Interviewer: An isoleucine sits on a helix near a run of glutamates, at the heart of our site on an alphaproteobacterial acyl carrier protein.

The target is: MEQKLITVVAAALGVDPELLKLDSAAGEIEAWDSVAQINIVSEVEEEFGVSIPIEKIAELHTIRDFLLYLGAK

The starting nanobody, numbered sequentially along its chain, is: QVQLVESGGGLVQTGDSLRLSCAASGRSISDYHMGWFRQAPGKERELVAAIHKIRGLPYYADFAKGRFTISRDNAKNMLYLRMSSLKPEDTAVYYCAASRSKYLSAPPEEYDYWGQGTQVTVSS

The two are predicted to dock like this:
């Protein structure tokens, strides 16, 4: 789950997944701008079959933040 | 291939609102990332707002945030840009555009289909 998430985020950013970890944040990565945020959310929703509430998208600052929406058992 | 036709431009005063429409035909706009671009004389074409083809998540350029709203109506095959609090610096030709790209993008080079443009002029 976590590695799949990192891989999806890396692909959407156009960066090497080896450069990312769960605590990697939008503020640390130049490629992770507002356009990239939309692409990341859309790819995560598609790959994991989830729907992230629109009002929560701006609160996703790190890759770890996405886990809240992916793995609820 | 999709054909795009913009309408709704005109001459308005500073502070006014205006709604641009883009009628699409040939293909469904739900197949594309859609965007509104603008070009002022002597300047490069720049993204105003875009809408992701999946779920319709919007993106706005900084100058558009809080003033402009992009929306789409897939059933009518229409894209809209509602502009409020218009300023003279918003004077430009506004273009509707569609992209086949996997990812939503800001550069105009990533957009494959374009309308003819509609003029918006904002007087002081």
């Amino acid at each position: 789950m976590e590695q799949k998430l990192i891989t999806v985020v890396a692909a959407a950013l156009g960066v090497d997944p080896e450069l990312l970890k769960l605590d990697s944040a939008a503020g640390e990565i130049e490629a992770w701008d507002s356009v990239a945020q939309i692409n990341i959310v859309s790819e995560v929703e598609e790959e994991f079959g989830v729907s992230i509430p629109i009002e929560k998208i701006a609160e996703l600052h790190t890759i770890r933040d996405f886990l809240l929406y992916l793995g609820a058992k | 291939q999709v054909q795009l036709v913009e309408s709704g431009g005109g001459l308005v005063q500073t502070g006014d609102s205006l709604r641009l429409s883009c009628a699409a035909s040939g293909r469904s706009i739900s197949d594309y990332h859609m965007g509104w671009f603008r070009q002022a004389p002597g300047k490069e074409r720049e993204l105003v707002a875009a809408i992701h083809k999946i779920r319709g998540l919007p993106y706005y350029a900084d100058f558009a945030k809080g003033r402009f709203t992009i929306s789409r109506d897939n059933a009518k095959n229409m894209l809209y840009l509602r502009m409020s609090s218009l300023k003279p610096e918003d004077t430009a030709v506004y273009y509707c555009a569609a992209s086949r790209s996997k990812y939503l993008s800001a550069p105009p080079e990533e957009y494959d289909y374009w309308g003819q443009g509609t003029q918006v002029t904002v007087s002081s």

How do they meet?

Designer: That isoleucine, target Ile38, touches binder His52 and Leu57 in CDR2 and Leu104 in CDR3. All structures and outcomes here are computed, not measured.

Interviewer: True or false: Arg55Thr + Leu57Gln + Tyr59Lys + Ser105Asp weakens predicted binding.

Designer: True, greatly, and no reliable pose emerges. Arg55 had a salt bridge to target Glu45, Leu57 lay against a hydrophobic patch, and Tyr59 covered target Ser34 and Val35. Losing any of these could matter.

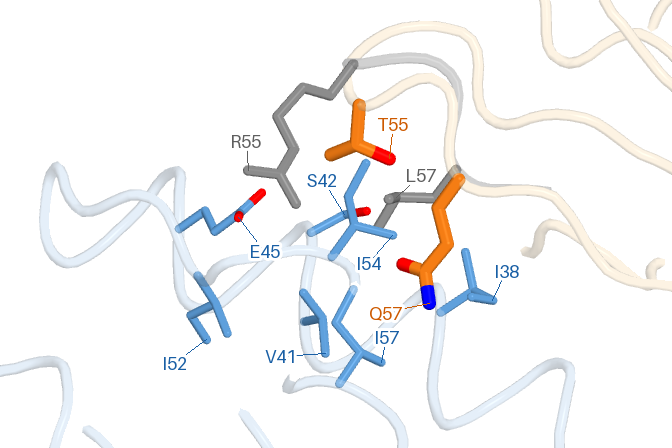
Arg55Thr + Leu57Gln on the earlier pose, old side chains gray and new orange, with target residues including Ile38 and Glu45 in blue. Dashes in these pictures mark polar contacts in a single prediction; the text goes by what most predictions agree on, which may be fewer bonds.

Interviewer: Does Lys102Arg make a better binder?

Designer: No, a far poorer one is predicted. Lys102 only grazes target Glu43, and the variant has no dependable placement. The charge is unchanged, and the contacts don't explain the drop.

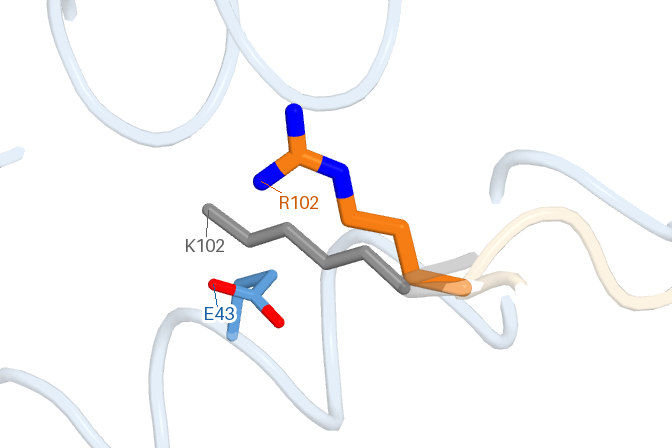
Lys102Arg on the earlier pose, beside target Glu43.

Interviewer: How does affinity change with Ser30Asn + Lys53Arg + Lys102Arg + Ala106Gln?

Designer: Predicted affinity rises, making this the incumbent. Arg102 forms a salt bridge with target Glu43, and Gln106 reaches target Val35, which alanine did not. Positions 30 and 53 make no lasting contact. Since Lys102Arg alone hurts, its effect seems to depend on the accompanying swaps.

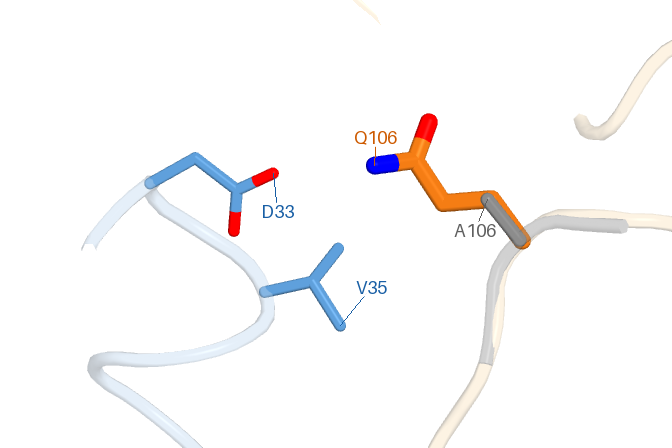
Ala106Gln with target Asp33 and Val35.

Interviewer: True or false: Tyr103Leu binds less well than the incumbent.

Designer: True, as modelled. Leucine still touches target Ala12, Asn39 and Glu43, but loses tyrosine's hydrogen bond to the backbone of target Ala11. The hydroxyl or the broad ring probably contributes.

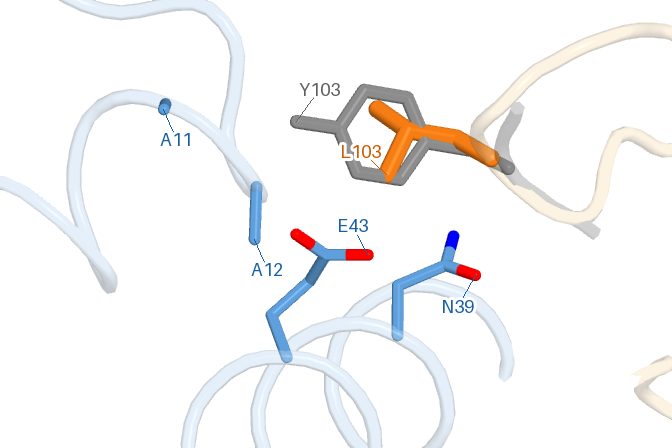
Tyr103Leu with target Ala11, Ala12, Asn39 and Glu43.

Interviewer: Is Pro58Met + Pro107Arg an improvement?

Designer: Yes, it is predicted to bind better, and both swaps carry forward. Position 58 still only brushes target Ile38, and 107 has no stable contact, although binder Arg55 now also rests against target Glu45. Replacing prolines may let the loops settle differently.

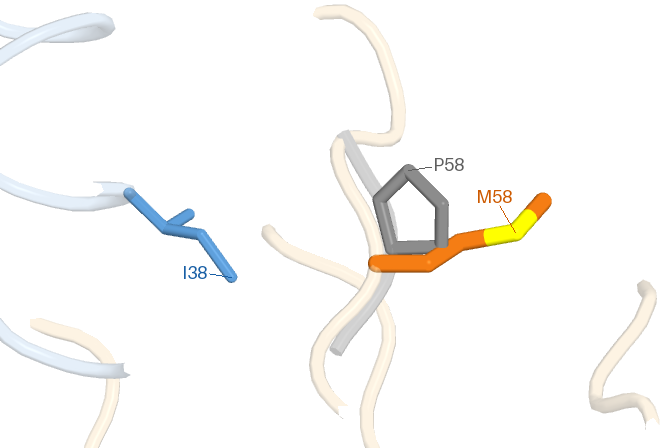
Pro58Met near target Ile38.

Interviewer: Describe the effect of Arg55Ile + Met58Tyr.

Designer: Predicted affinity falls sharply. Arg55 paired with target Glu45 and hydrogen-bonded to the backbone of target Ile52. Isoleucine's side chain can do neither, and leans on target Ser42 instead. Position 58 stays marginal, so losing arginine is the likelier cause.

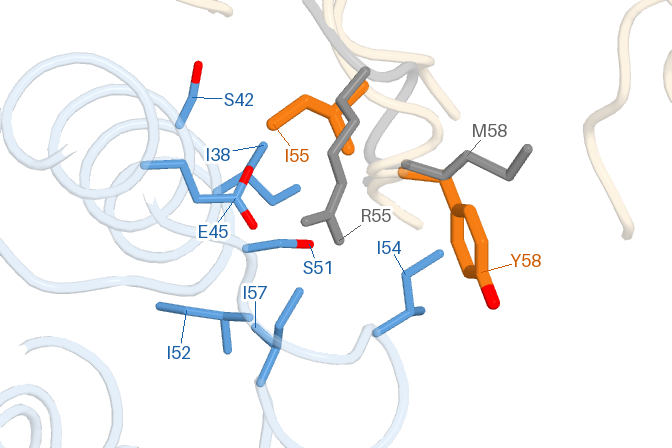
Arg55Ile + Met58Tyr with target Ile38, Ser42, Glu45 and Ile52.

Interviewer: True or false: Arg55Pro + Tyr103Leu falls short of the incumbent.

Designer: True, predicted binding is weaker. Pro55 holds none of arginine's contacts, and Leu103 keeps target Asn39 and Glu43 but loses Ala12. Both swaps may contribute.

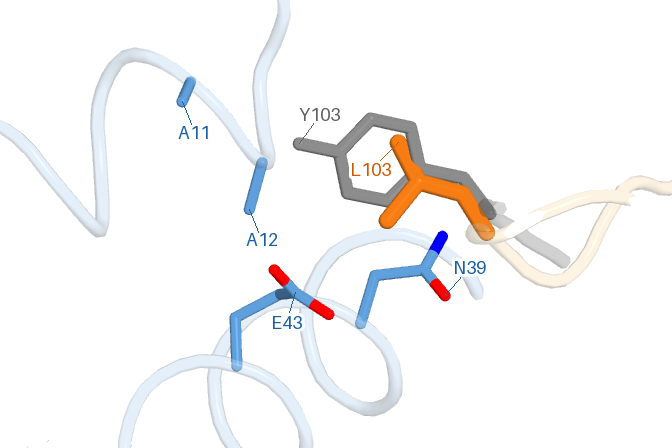
Tyr103Leu with target Ala12, Asn39 and Glu43.

Interviewer: Is Arg55Tyr + Ser99Asp + Tyr103Arg + Gln106Ser a better binder?

Designer: No, it is predicted to be much poorer, with no trustworthy pose. This step removes Arg55's salt bridge and the glutamine that, in the incumbent, hydrogen-bonds to target Asp33. The four effects can't be separated.

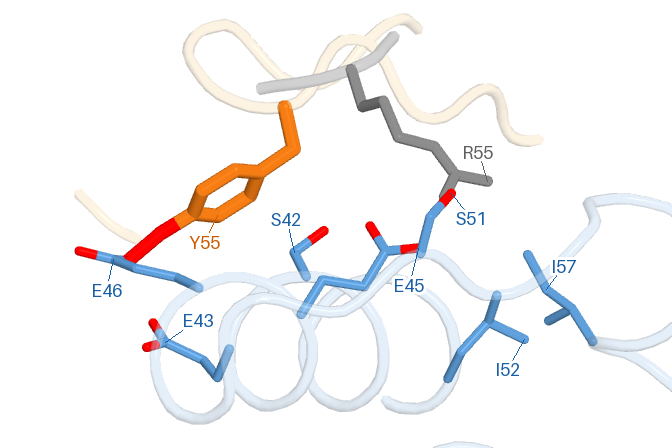
Arg55Tyr with target Ser42, Glu45 and Ile52.

Interviewer: What happens to affinity with Leu104Phe + Gln106Ser?

Designer: It falls in the prediction. Phe104 keeps target Ile38 and the backbone hydrogen bond to target Asn39, but loses Val35. The shorter Ser106 gives up target Asp33 and hardly reaches Val35, so looser packing around that valine may be responsible.

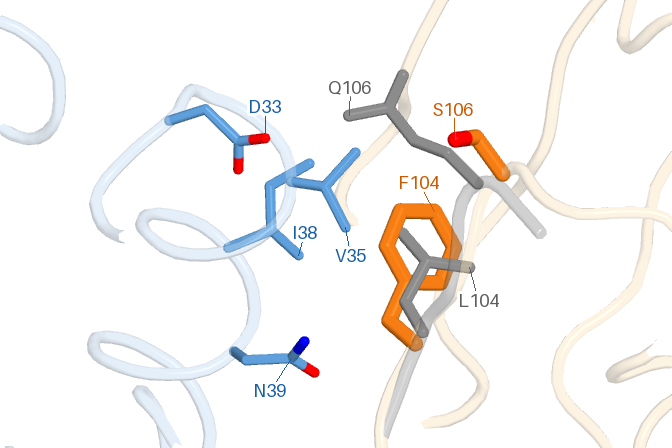
Leu104Phe + Gln106Ser with target Asp33, Val35, Ile38 and Asn39.

Interviewer: True or false: His52Thr + Arg55His + Arg102Met + Leu104Gln weakens binding.

Designer: True, the predicted loss is large, and the binder's placement becomes uncertain. The arginines pairing with target Glu45 and Glu43 both go, and a polar amide replaces the leucine on target Val35 and Ile38. Charge pairing and packing probably suffer together.

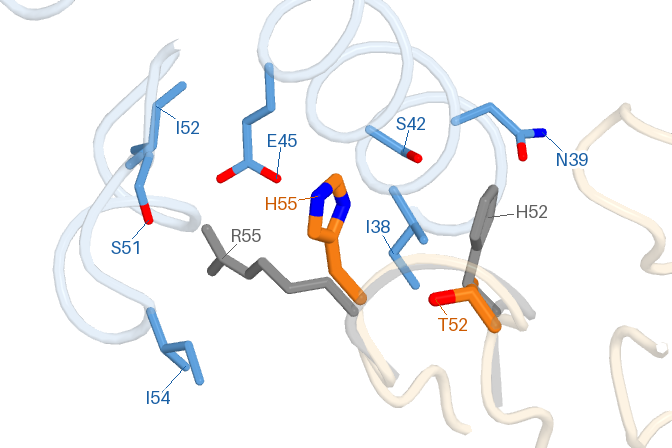
Arg55His + His52Thr on the earlier pose, with target Ile38, Ser42 and Glu45.

Interviewer: Does Leu104Asp beat the incumbent?

Designer: No, modelled binding is far poorer, without a credible pose. Leucine covered target Val35 and Ile38. A carboxylate there would likely shed water with nothing on those hydrophobic side chains to compensate.

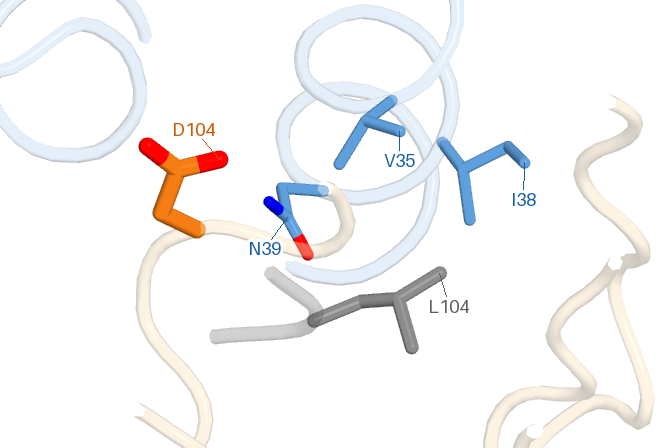
Leu104Asp on the earlier pose, with target Val35, Ile38 and Asn39.

Interviewer: Describe the change with Ser101Gly.

Designer: Predicted affinity holds about steady, and the incumbent keeps its serine. Neither residue has a persistent contact with the target.

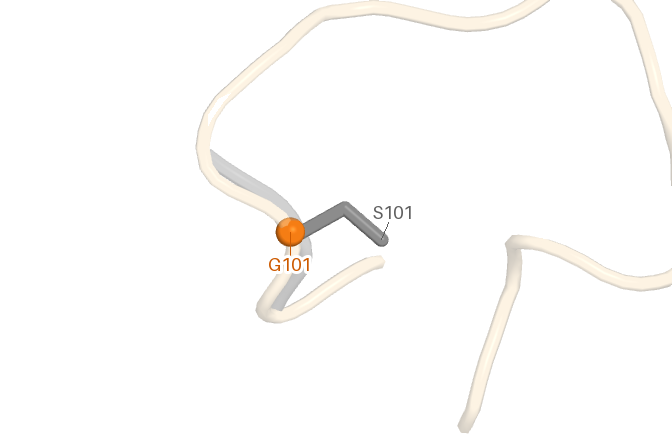
Ser101Gly, with no target residue close enough to draw.

Interviewer: True or false: Met58Pro + Tyr103Arg binds less well.

Designer: True, by a wide predicted margin. Arg103 gains a salt bridge to target Glu43 and a hydrogen bond to the target's Ala11 backbone. However, binder Leu104 loses its packing on target Val35 and Ile38, and Arg55 its packing on target Glu45. New polar contacts apparently don't guarantee a better fit.

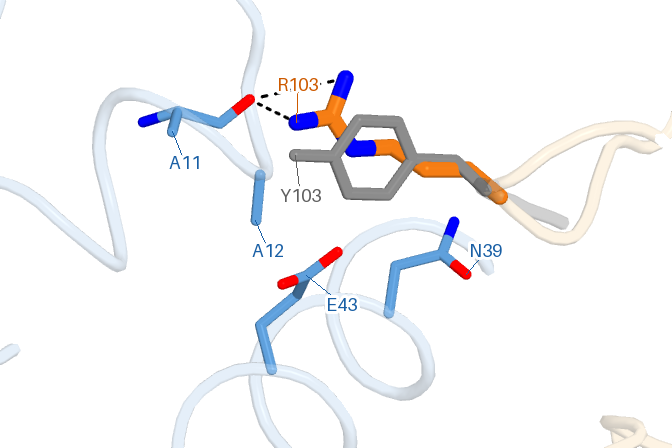
Tyr103Arg with target Ala11, Ala12, Asn39 and Glu43.

Interviewer: Is Leu57Ile + Arg102Glu + Tyr103Val + Leu104Phe the better binder?

Designer: No, it is expected to be far poorer, and no clear pose appears. Glu102 would face target Glu43 with a like charge, while three packing residues change shape at once.

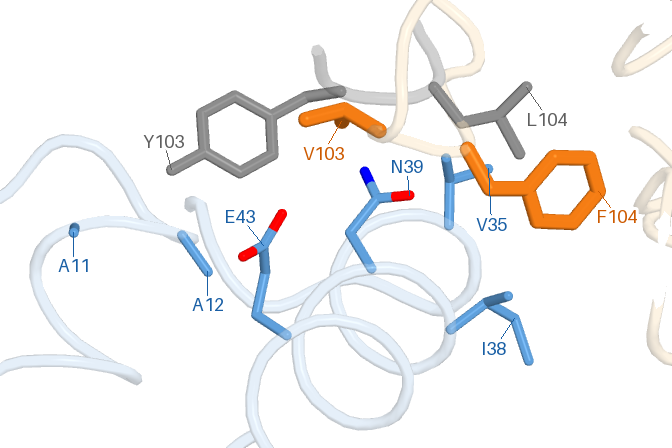
Tyr103Val + Leu104Phe with target Ala12, Val35, Ile38 and Asn39.

Interviewer: How does affinity respond to Ile54Phe + Met58Phe + Tyr59Trp + Leu104Tyr in the binder?

Designer: Predicted affinity falls steeply, leaving no settled pose. Tyr59 and Leu104 already sat against target Val35, so larger aromatic groups may crowd that helix.

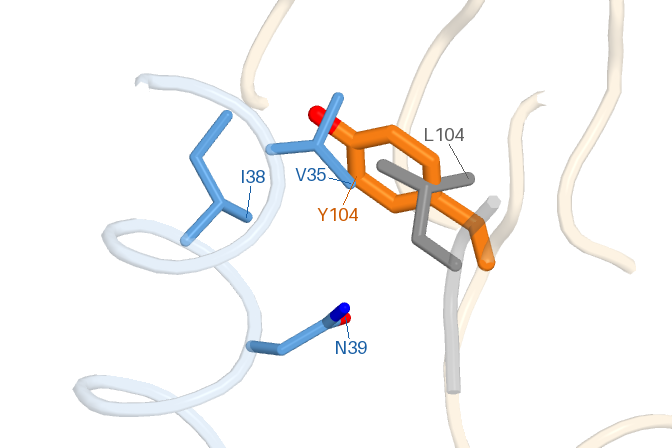
Leu104Tyr with target Val35, Ile38 and Asn39.

Interviewer: True or false: Arg102Ala + Tyr103Arg loses ground against the incumbent.

Designer: True, computed binding is much weaker. Ala102 lets go of target Glu43, and Arg103 takes over the salt bridge. Moving the charge along the loop seems no substitute for having arginine and tyrosine side by side.

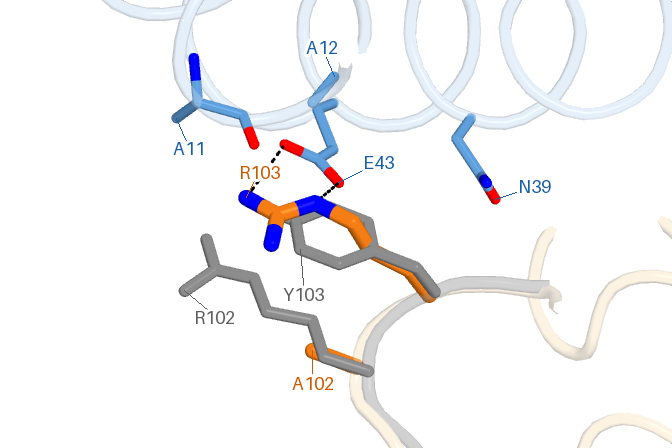
Tyr103Arg + Arg102Ala with target Ala11, Asn39 and Glu43.

Interviewer: Does His52Asn make a better binder?

Designer: Yes, predicted binding improves, and it becomes the incumbent. Histidine rested on target Ile38 and Ser42, whereas the smaller amide keeps Ile38 and hydrogen-bonds to Ser42. Binder Arg53 also gains a salt bridge to target Glu46. These gains appear to outweigh the packing lost by Arg55 on target Glu45 and by Tyr59 on target Ser34.

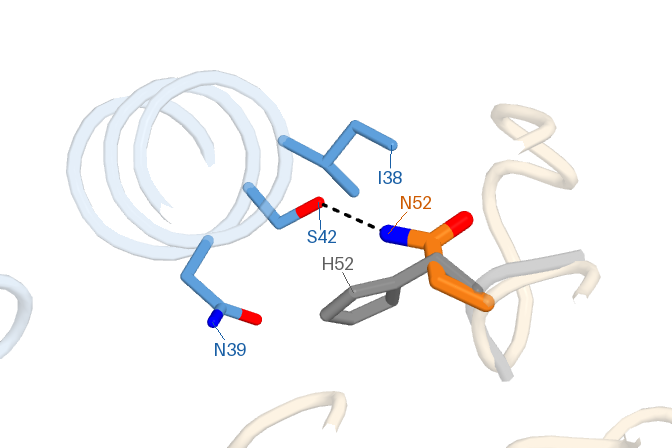
His52Asn with target Ile38, Asn39 and Ser42.

Interviewer: Which design is best overall?

Designer: The one carrying Ser30Asn + His52Asn + Lys53Arg + Pro58Met + Lys102Arg + Ala106Gln + Pro107Arg. It is predicted to bind far better than the start, with moderate confidence in its interface.

Its sequence is: QVQLVESGGGLVQTGDSLRLSCAASGRSINDYHMGWFRQAPGKERELVAAINRIRGLMYYADFAKGRFTISRDNAKNMLYLRMSSLKPEDTAVYYCAASRSRYLSQRPEEYDYWGQGTQVTVSS

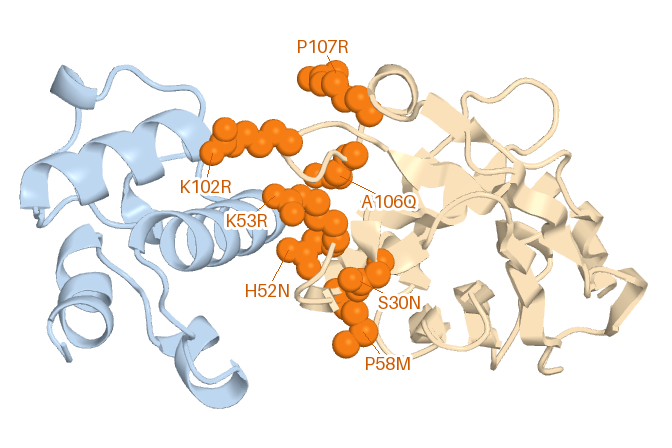
The final complex, target pale blue and binder pale orange, with side chains that differ from the start as orange spheres.

Interviewer: What does this target want from a binder?

Designer: The predictions favor a hydrophobic center with positive charge alongside. Binder Leu57 covers target Ile38, Val41, Ile54 and Ile57. Binder Leu104 covers target Val35 and Ile38, with Tyr59 and Gln106 also on that valine. Binder Arg53 pairs with target Glu46, Arg55 with Glu45, and Arg102 with Glu43 and Glu47, although arginine at 102 is favored only alongside other swaps.

Single swaps give the clearest guidance: asparagine over histidine at 52, tyrosine over leucine at 103, and leucine over aspartate at 104. Combined swaps argue, less directly, against removing Arg55 or Arg102, putting arginine at 103, or placing an aromatic ring at 104.